Biochemist: The target is a YbjN domain-containing protein from a Pseudomonadales bacterium.

Target sequence: MKLHAIKEFLCEEGFRAQLDDDNDVIFKYEGKTLFIESDDNDNIFIRIVLPNVWSIGSEAERQRAYVCASNINYEYKVVKVVLTAHDNINLSLELFLPDEHAFIAVFERSLSALNSAHRAFAEAMSSYSESEEKQAILLN

Starting minibinder sequence: GISVKPNEYGLLPVKVDEDDKDVTEEDLKDAVRDFIKSNPDIDPDDVEIEDVESQDPGGRNYNVVVKGKDGYLKLSKKDLQ

Backbone model:
């Protein structure tokens, strides 16, 4: 996947897309900064990342984040909610696509999926108060 | 309290404690300025806070966008694997 071509297309579509020092594409969408990454060893792979959605500050918060991430991963197509080694939650959308044109064709739908998953995850984390008992009931 | 986490994508994650009700955008920027000053890998004269991006409706998690004179700062590598 050629990230220069993707950056140029996004700029033509009206996104303020740039390449960073690692040649990842950086752009803003609805007040958030996102990244597009490729893999030099897998030229059909592409990832959109929304980093640092939630920082884990306690063990209780970590356990809550696991449950919330599992629920989002179950309900949302293609999106992954991941706890990183730095105790931050990232959202990513990962695809195998034949070329840049295929990625561009699904780009807006991919952003919609990430945005919706982000909103659902953040809301679940914010409105937690009784979720642990409800999750225990559902898992039994 | 306000804490600044390690940067993963050239964005600085900032966490606000659940009990802090009166944290302003300027408070968040000041916390990031203090982090930048304390970091030996960053010349504070070469950086500028560009934006503060809220990540949740409760006002607890933010991404602070920091840009250097030559573009976005490369403060960390992505490590999702």
């Amino acid at each position: 996947m050629k990230l220069h071509a993707i950056k140029e297309f996004l700029c033509e579509e009206g996104f303020r897309a740039q390449l960073d020092d690692d040649n990842d594409v950086i752009f803003k969408y609805e007040g958030k900064t996102l990244f597009i990454e490729s893999d030099d060893n897998d030229n059909i792979f592409i990832r959109i990342v929304l980093p640092n959605v939630w920082s884990i500050g306690s063990e209780a918060e970590r356990q809550r984040a696991y449950v919330c991430a599992s629920n989002i991963n179950y309900e949302y197509k293609v999106v992954k909610v991941v706890l990183t080694a730095h105790d931050n939650i990232n959202l990513s959308l990962e695809l195998f696509l034949p070329d840049e044109h295929a990625f561009i064709a699904v780009f807006e739908r991919s952003l919609s999926a990430l945005n919706s998953a982000h909103r659902a995850f953040a809301e679940a984390m914010s409105s937690y108060s009784e979720s642990e008992e409800k999750q225990a009931i559902l898992l039994n | 309290g306000i804490s600044v986490k390690p940067n993963e994508y050239g964005l600085l994650p900032v966490k606000v404690d659940e009990d802090d009700k009166d944290v302003t955008e300027e408070d968040l920027k000041d916390a990031v300025r203090d982090f930048i000053k304390s970091n030996p890998d960053i010349d504070p004269d070469d950086v500028e806070i560009e934006d503060v991006e809220s990540q949740d409706p409760g006002g607890r998690n933010y991404n602070v966008v920091v840009k250097g004179k030559d573009g976005y700062l490369k403060l960390s590598k992505k490590d999702l694997q």

Structural biologist: All structures and outcomes here are computed rather than measured, with each swap judged by its predicted interface.

Biochemist: What does D56L do? The binder's Asp56 sits in a loop against the target's Trp54.

Structural biologist: The modelled interface deteriorates sharply, so the starting sequence remains our template. With leucine, the binder cannot be placed reliably. Aspartate may support the loop's shape, though its contact alone doesn't explain so large an effect.

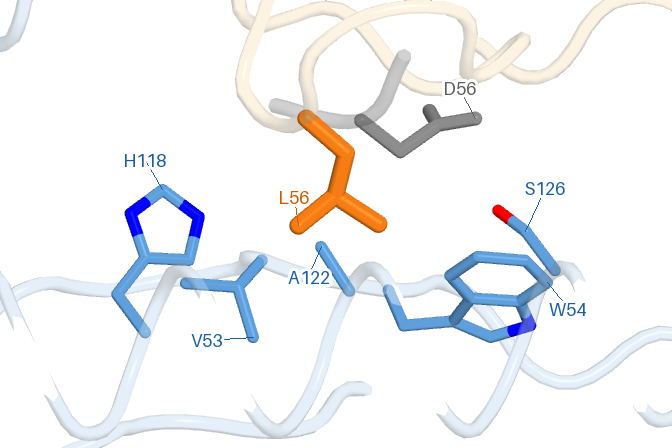
D56L near target Trp54, His118 and Ala122, with the old side chain gray, the new one orange and target residues blue. Dashes in these pictures mark polar contacts in a single prediction; the text counts only contacts that most of the models share.

Biochemist: And L73P, at a loop leucine with no consistent target contact?

Structural biologist: That design ranks higher and becomes the template. Pro73 only grazes target Asp21, but the neighbouring binder Tyr72 gains a backbone hydrogen bond to that aspartate. Proline restricts the backbone, so it may hold the loop in a useful shape.

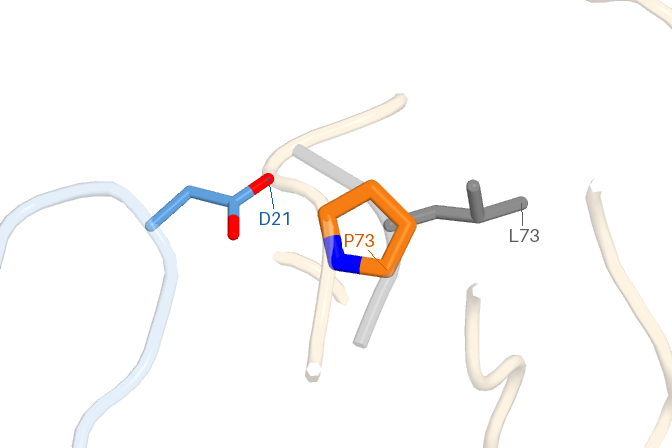
L73P beside target Asp21.

Biochemist: In another binder loop, Gln55 lies against target Lys32 and Val53, and its backbone hydrogen-bonds to His118. What about Q55N?

Structural biologist: Predicted binding is essentially unchanged, and the template stays. Asparagine keeps the Val53 and His118 contacts and bonds to the backbone of target Asn52. A shorter amide seems adequate.

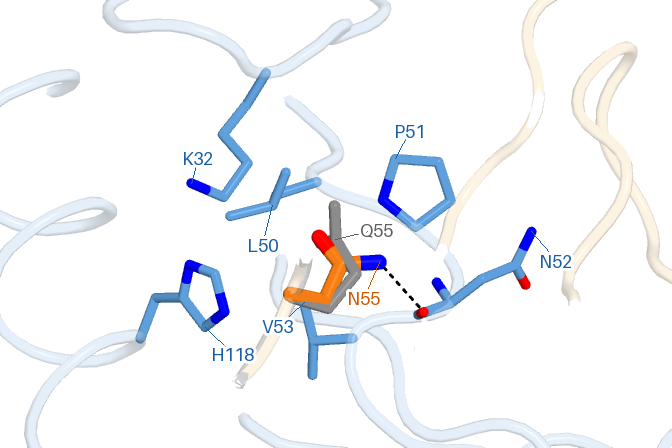
Q55N among target Lys32, Asn52, Val53 and His118.

Biochemist: Suppose Q55I comes with P6A. Pro6, in the binder's first strand, touches target His86 and bonds through its backbone to Asn88.

Structural biologist: The pair is predicted to impair binding. Ala6 keeps the backbone bond but loses His86, while Ile55 retains glutamine's contacts. This design alone can't tell us which swap is responsible.

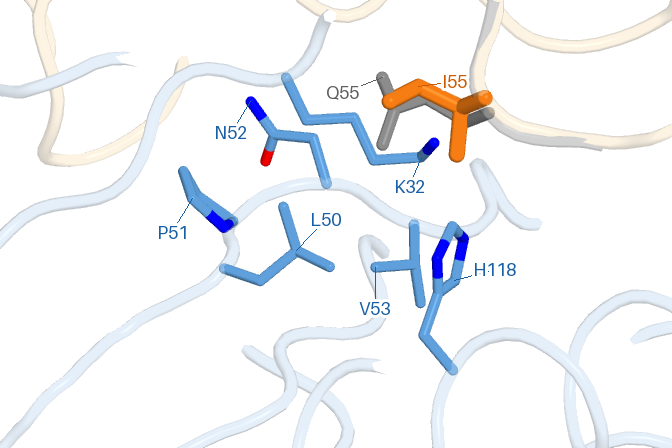
Q55I, one of the paired swaps, with target Lys32, Val53 and His118.

Biochemist: Then how does Q55I fare alone, at that same site by Lys32 and Val53?

Structural biologist: It also ranks lower than the template, so Gln55 stays. Its contacts persist and offer little explanation. Since asparagine is tolerated, the loop may prefer a polar residue, or accommodate branching near the backbone poorly.

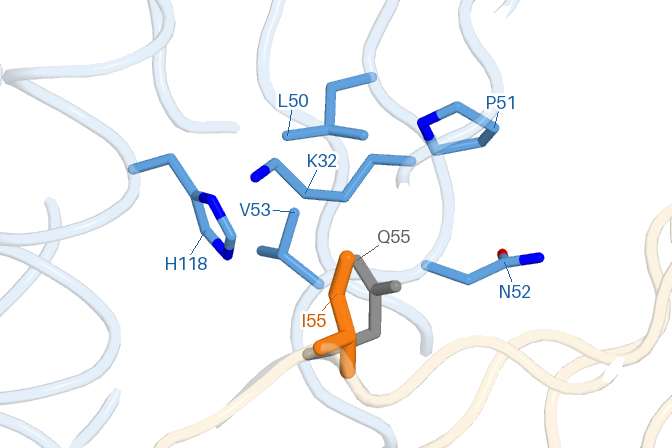
Q55I alone, near target Lys32, Asn52, Val53 and His118.

Biochemist: Glu53, in the binder's third strand, forms a salt bridge with target Lys28, rests along Gly31 to Thr33, and hydrogen-bonds to Thr33's side chain and backbone. What happens with E53D?

Structural biologist: The ranking hardly moves, and the swap isn't kept. Aspartate loses Gly31 but preserves the salt bridge and hydrogen bonds, suggesting that the carboxylate matters more than its reach.

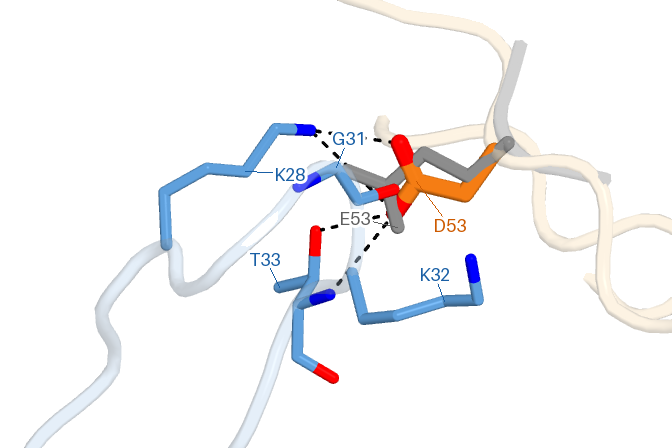
E53D with target Lys28, Gly31, Lys32 and Thr33.

Biochemist: What of Y9V? That binder loop tyrosine covers target Phe35, Val49 and Pro51 and hydrogen-bonds to Glu37.

Structural biologist: Expected affinity is about the same, so the template keeps Tyr9. Valine makes no lasting contact, but binder Leu11 and Gln55 pick up interactions with target Asn52. Those may compensate, or the ring may contribute less than it appears to.

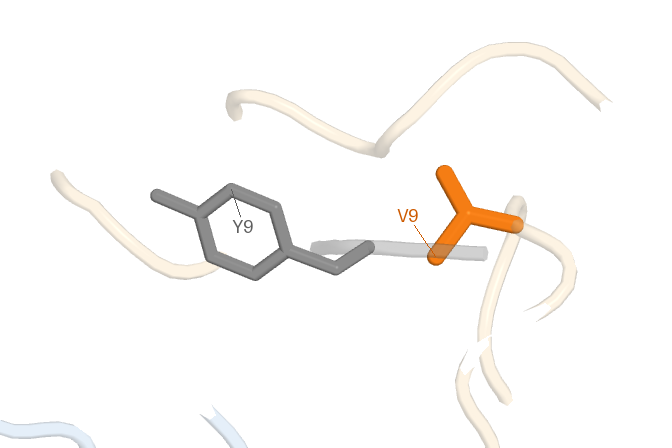
Y9V, with the old binder overlaid on the new pose and no target residue near enough to draw.

Biochemist: Pro13, in the binder's second strand, nestles against target Asn52 and Asn88. How does P13S do?

Structural biologist: The modelled interface improves, and Ser13 joins the template. Serine hydrogen-bonds to Asn52, while binder Arg60 regains a salt bridge to target Glu61 that disappeared with L73P. A small hydroxyl probably suits these amides better than proline's nonpolar ring.

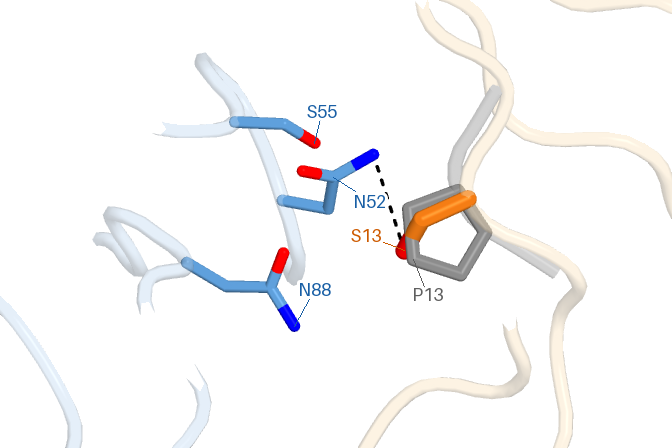
P13S near target Asn52, Ser55 and Asn88.

Biochemist: On the binder's fourth strand, Asn61 leans on target Trp54 and hydrogen-bonds to the backbone of Ser55. What does N61D do?

Structural biologist: It is expected to reduce affinity and is dropped. Aspartate makes the same contacts, so they don't explain the result. Its negative charge may be unwelcome near target Glu61, or costly to shield from water.

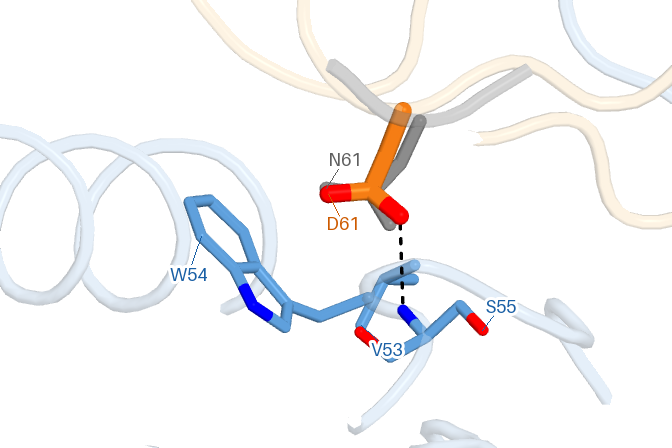
N61D beside target Val53, Trp54 and Ser55.

Biochemist: And E8F? In the template, that loop glutamate hydrogen-bonds to target Thr84, His86 and Asn88.

Structural biologist: This design ranks lower, leaving Glu8 in place. Phenylalanine lies instead against target Phe35, Val49 and Pro51, the patch binder Tyr9 already covers. Extra hydrophobic contact there apparently doesn't repay leaving the polar site.

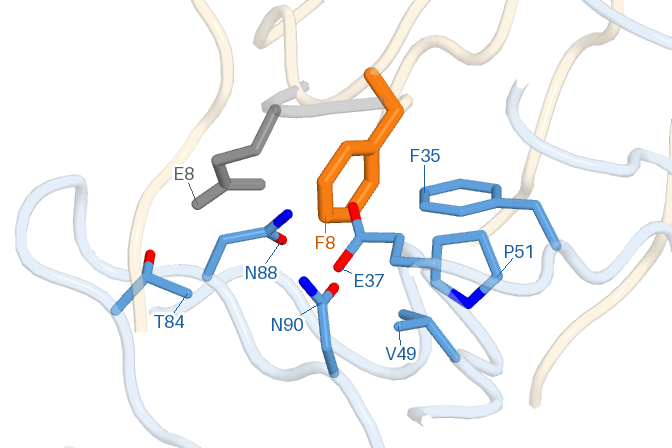
E8F with target Phe35, Val49, Pro51, Thr84 and Asn88.

Biochemist: Back at binder Glu53, with its bonds to target Lys28 and Thr33, what about E53M?

Structural biologist: The modelled interface deteriorates, so glutamate stays. Methionine still lies along Gly31 to Thr33, but the salt bridge and hydrogen bonds vanish. Together with the tolerated aspartate, that points to the acidic group as the useful feature.

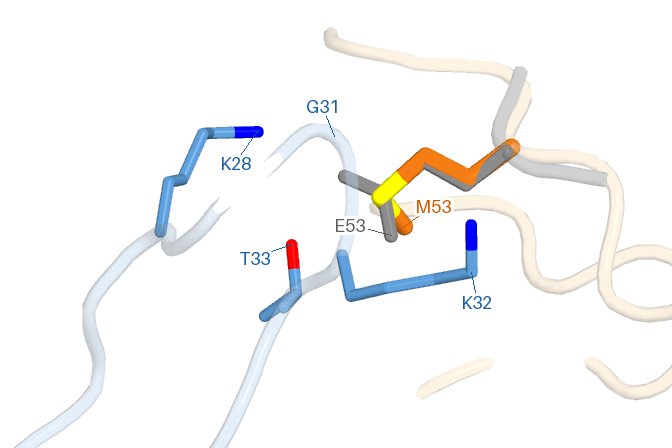
E53M alongside target Lys28, Gly31, Lys32 and Thr33.

Biochemist: How about N61R, replacing the binder asparagine that meets target Trp54 and Ser55?

Structural biologist: It is predicted to impair binding severely and isn't carried forward. Arginine keeps those contacts and adds a salt bridge to target Glu61. However, binder Arg60 loses its own bridge to that glutamate, and binder Lys15 loses its hold on Ser55. The long, positive newcomer probably displaces its like-charged neighbours.

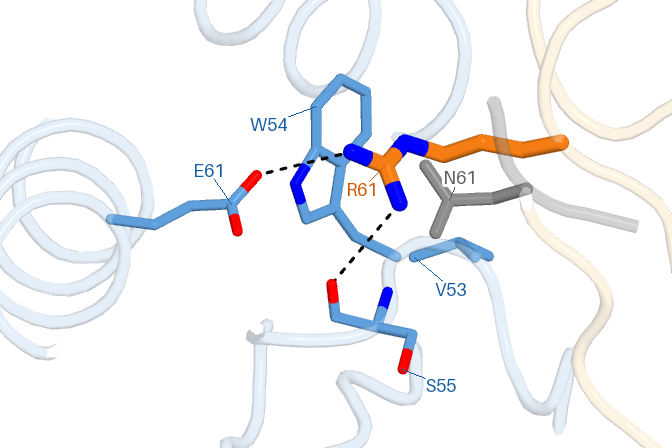
N61R with target Trp54, Ser55 and Glu61.

Biochemist: Take G68D with K74R, both at binder loop positions. Gly68 has no regular partner, while Lys74 forms salt bridges with target Asp20, Asp22 and Asp24.

Structural biologist: Together they are expected to enhance affinity, and both enter the template. Asp68 makes no consistent contact. Arg74 gives up Asp22, keeps the other bridges, and settles against target Ile26 and Phe35. Its broad, flat charged group may suit this border between acidic and hydrophobic surfaces, though neither swap is isolated.

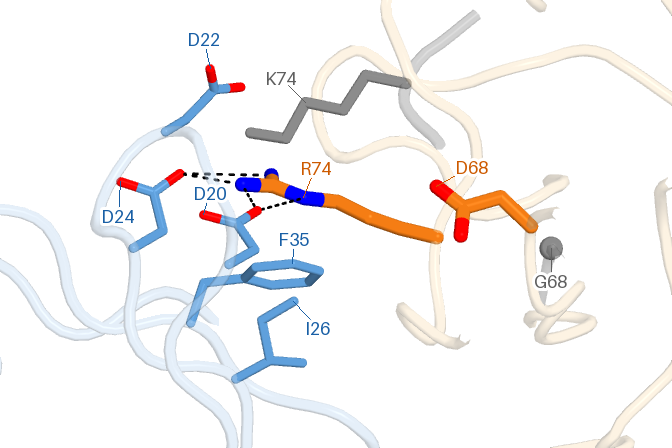
K74R and G68D, with the old binder overlaid on the new pose, and target Asp20, Asp22, Asp24, Ile26 and Phe35.

Biochemist: What about N61W plus V65W, on the binder's fourth strand? Asn61 contacts target Trp54 and Ser55, while Val65 just brushes Lys28 and Thr33.

Structural biologist: The design ranks far lower, and the template stands. No dependable binding arrangement emerges. The bulky rings may keep this strand from seating, but either swap could be the cause.

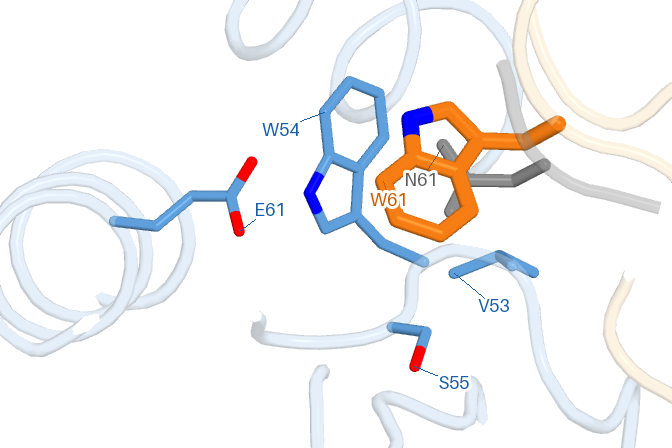
N61W, one of the paired swaps, near target Trp54, Ser55 and Glu61.

Biochemist: And N61V alone, at that same spot beside Trp54 and Ser55?

Structural biologist: The modelled interface holds about level, and Asn61 stays. Valine touches Trp54 without bonding to Ser55, while binder Glu18 gains contacts with target Ser129 to Ser131. The hydrogen bond looks dispensable, and the swaps here collectively suggest a preference for compact, uncharged residues.

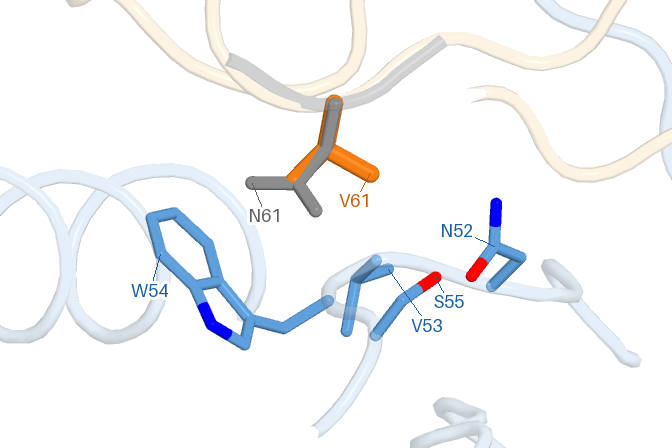
N61V beside target Asn52, Val53, Trp54 and Ser55.

Biochemist: Consider L11F with N63A. On the binder's second strand, Leu11 touches target Thr33 and Phe35. On its fourth, Asn63 hydrogen-bonds to target Asn52 and the backbone of Pro51.

Structural biologist: That combination is expected to reduce affinity greatly, so neither is kept. Phe11 retains leucine's contacts and adds Pro51, while Ala63 touches Asn52 without the hydrogen bonds. Losing those bonds is a plausible cause, but crowding by phenylalanine could contribute.

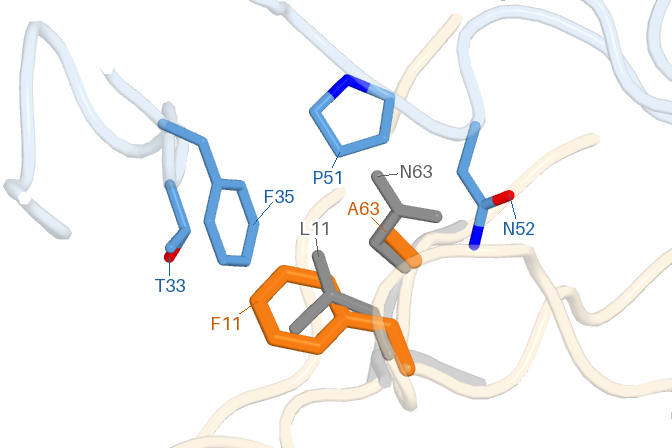
L11F and N63A with target Thr33, Phe35, Pro51 and Asn52.

Biochemist: What if only that asparagine, the partner of Pro51 and Asn52, changes, as in N63Y?

Structural biologist: The modelled interface deteriorates markedly, and Asn63 remains. Tyrosine trades the original hydrogen bonds for one to the backbone of target Thr33, and binder Leu11 and Glu53 no longer sit snugly against that threonine. The ring probably intrudes where a small amide fits.

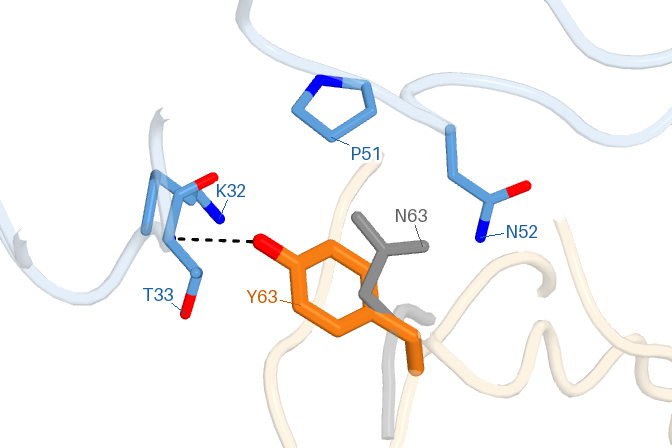
N63Y among target Lys32, Thr33, Pro51 and Asn52.

Biochemist: Which design comes out best overall?

Structural biologist: The template carrying L73P, P13S, G68D and K74R. It ranks far higher than the start, and its interface is predicted with confidence.

Final sequence: GISVKPNEYGLLSVKVDEDDKDVTEEDLKDAVRDFIKSNPDIDPDDVEIEDVESQDPGGRNYNVVVKDKDGYPRLSKKDLQ

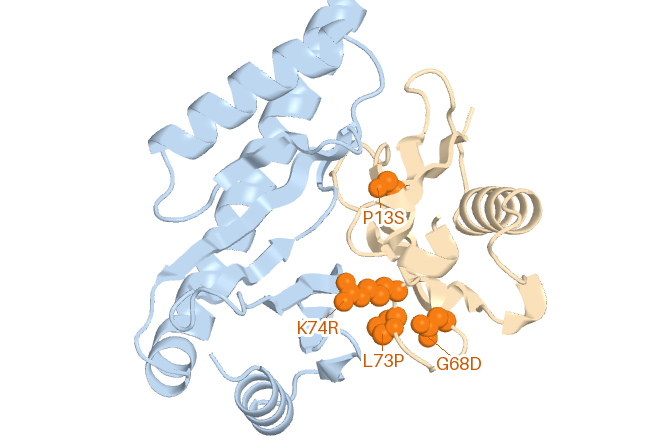
The whole final complex, with the target pale blue, the binder pale orange and side chains that differ from the start as orange spheres.

Biochemist: So what does this target want from a binder?

Structural biologist: The predictions favor compact side chains along the target's Pro51 to Ser55 stretch: an amide at binder position 63, a small hydroxyl at 13, a modest uncharged residue at 61, and aspartate over leucine at 56. They also favor an acid at 53 for target Lys28 and Thr33, an amide at 55, and glutamate over phenylalanine at 8. Near the target's acidic Asp20 to Asp24 segment, they prefer proline at binder position 73 and arginine at 74, the latter seen only alongside Asp68. The ring at 9 appears replaceable.

They argue against replacing these polar residues with large hydrophobic ones, putting charge at 61, or adding bulk to the fourth strand. A new contact, even a salt bridge, can accompany weaker predicted binding when neighbouring residues lose theirs.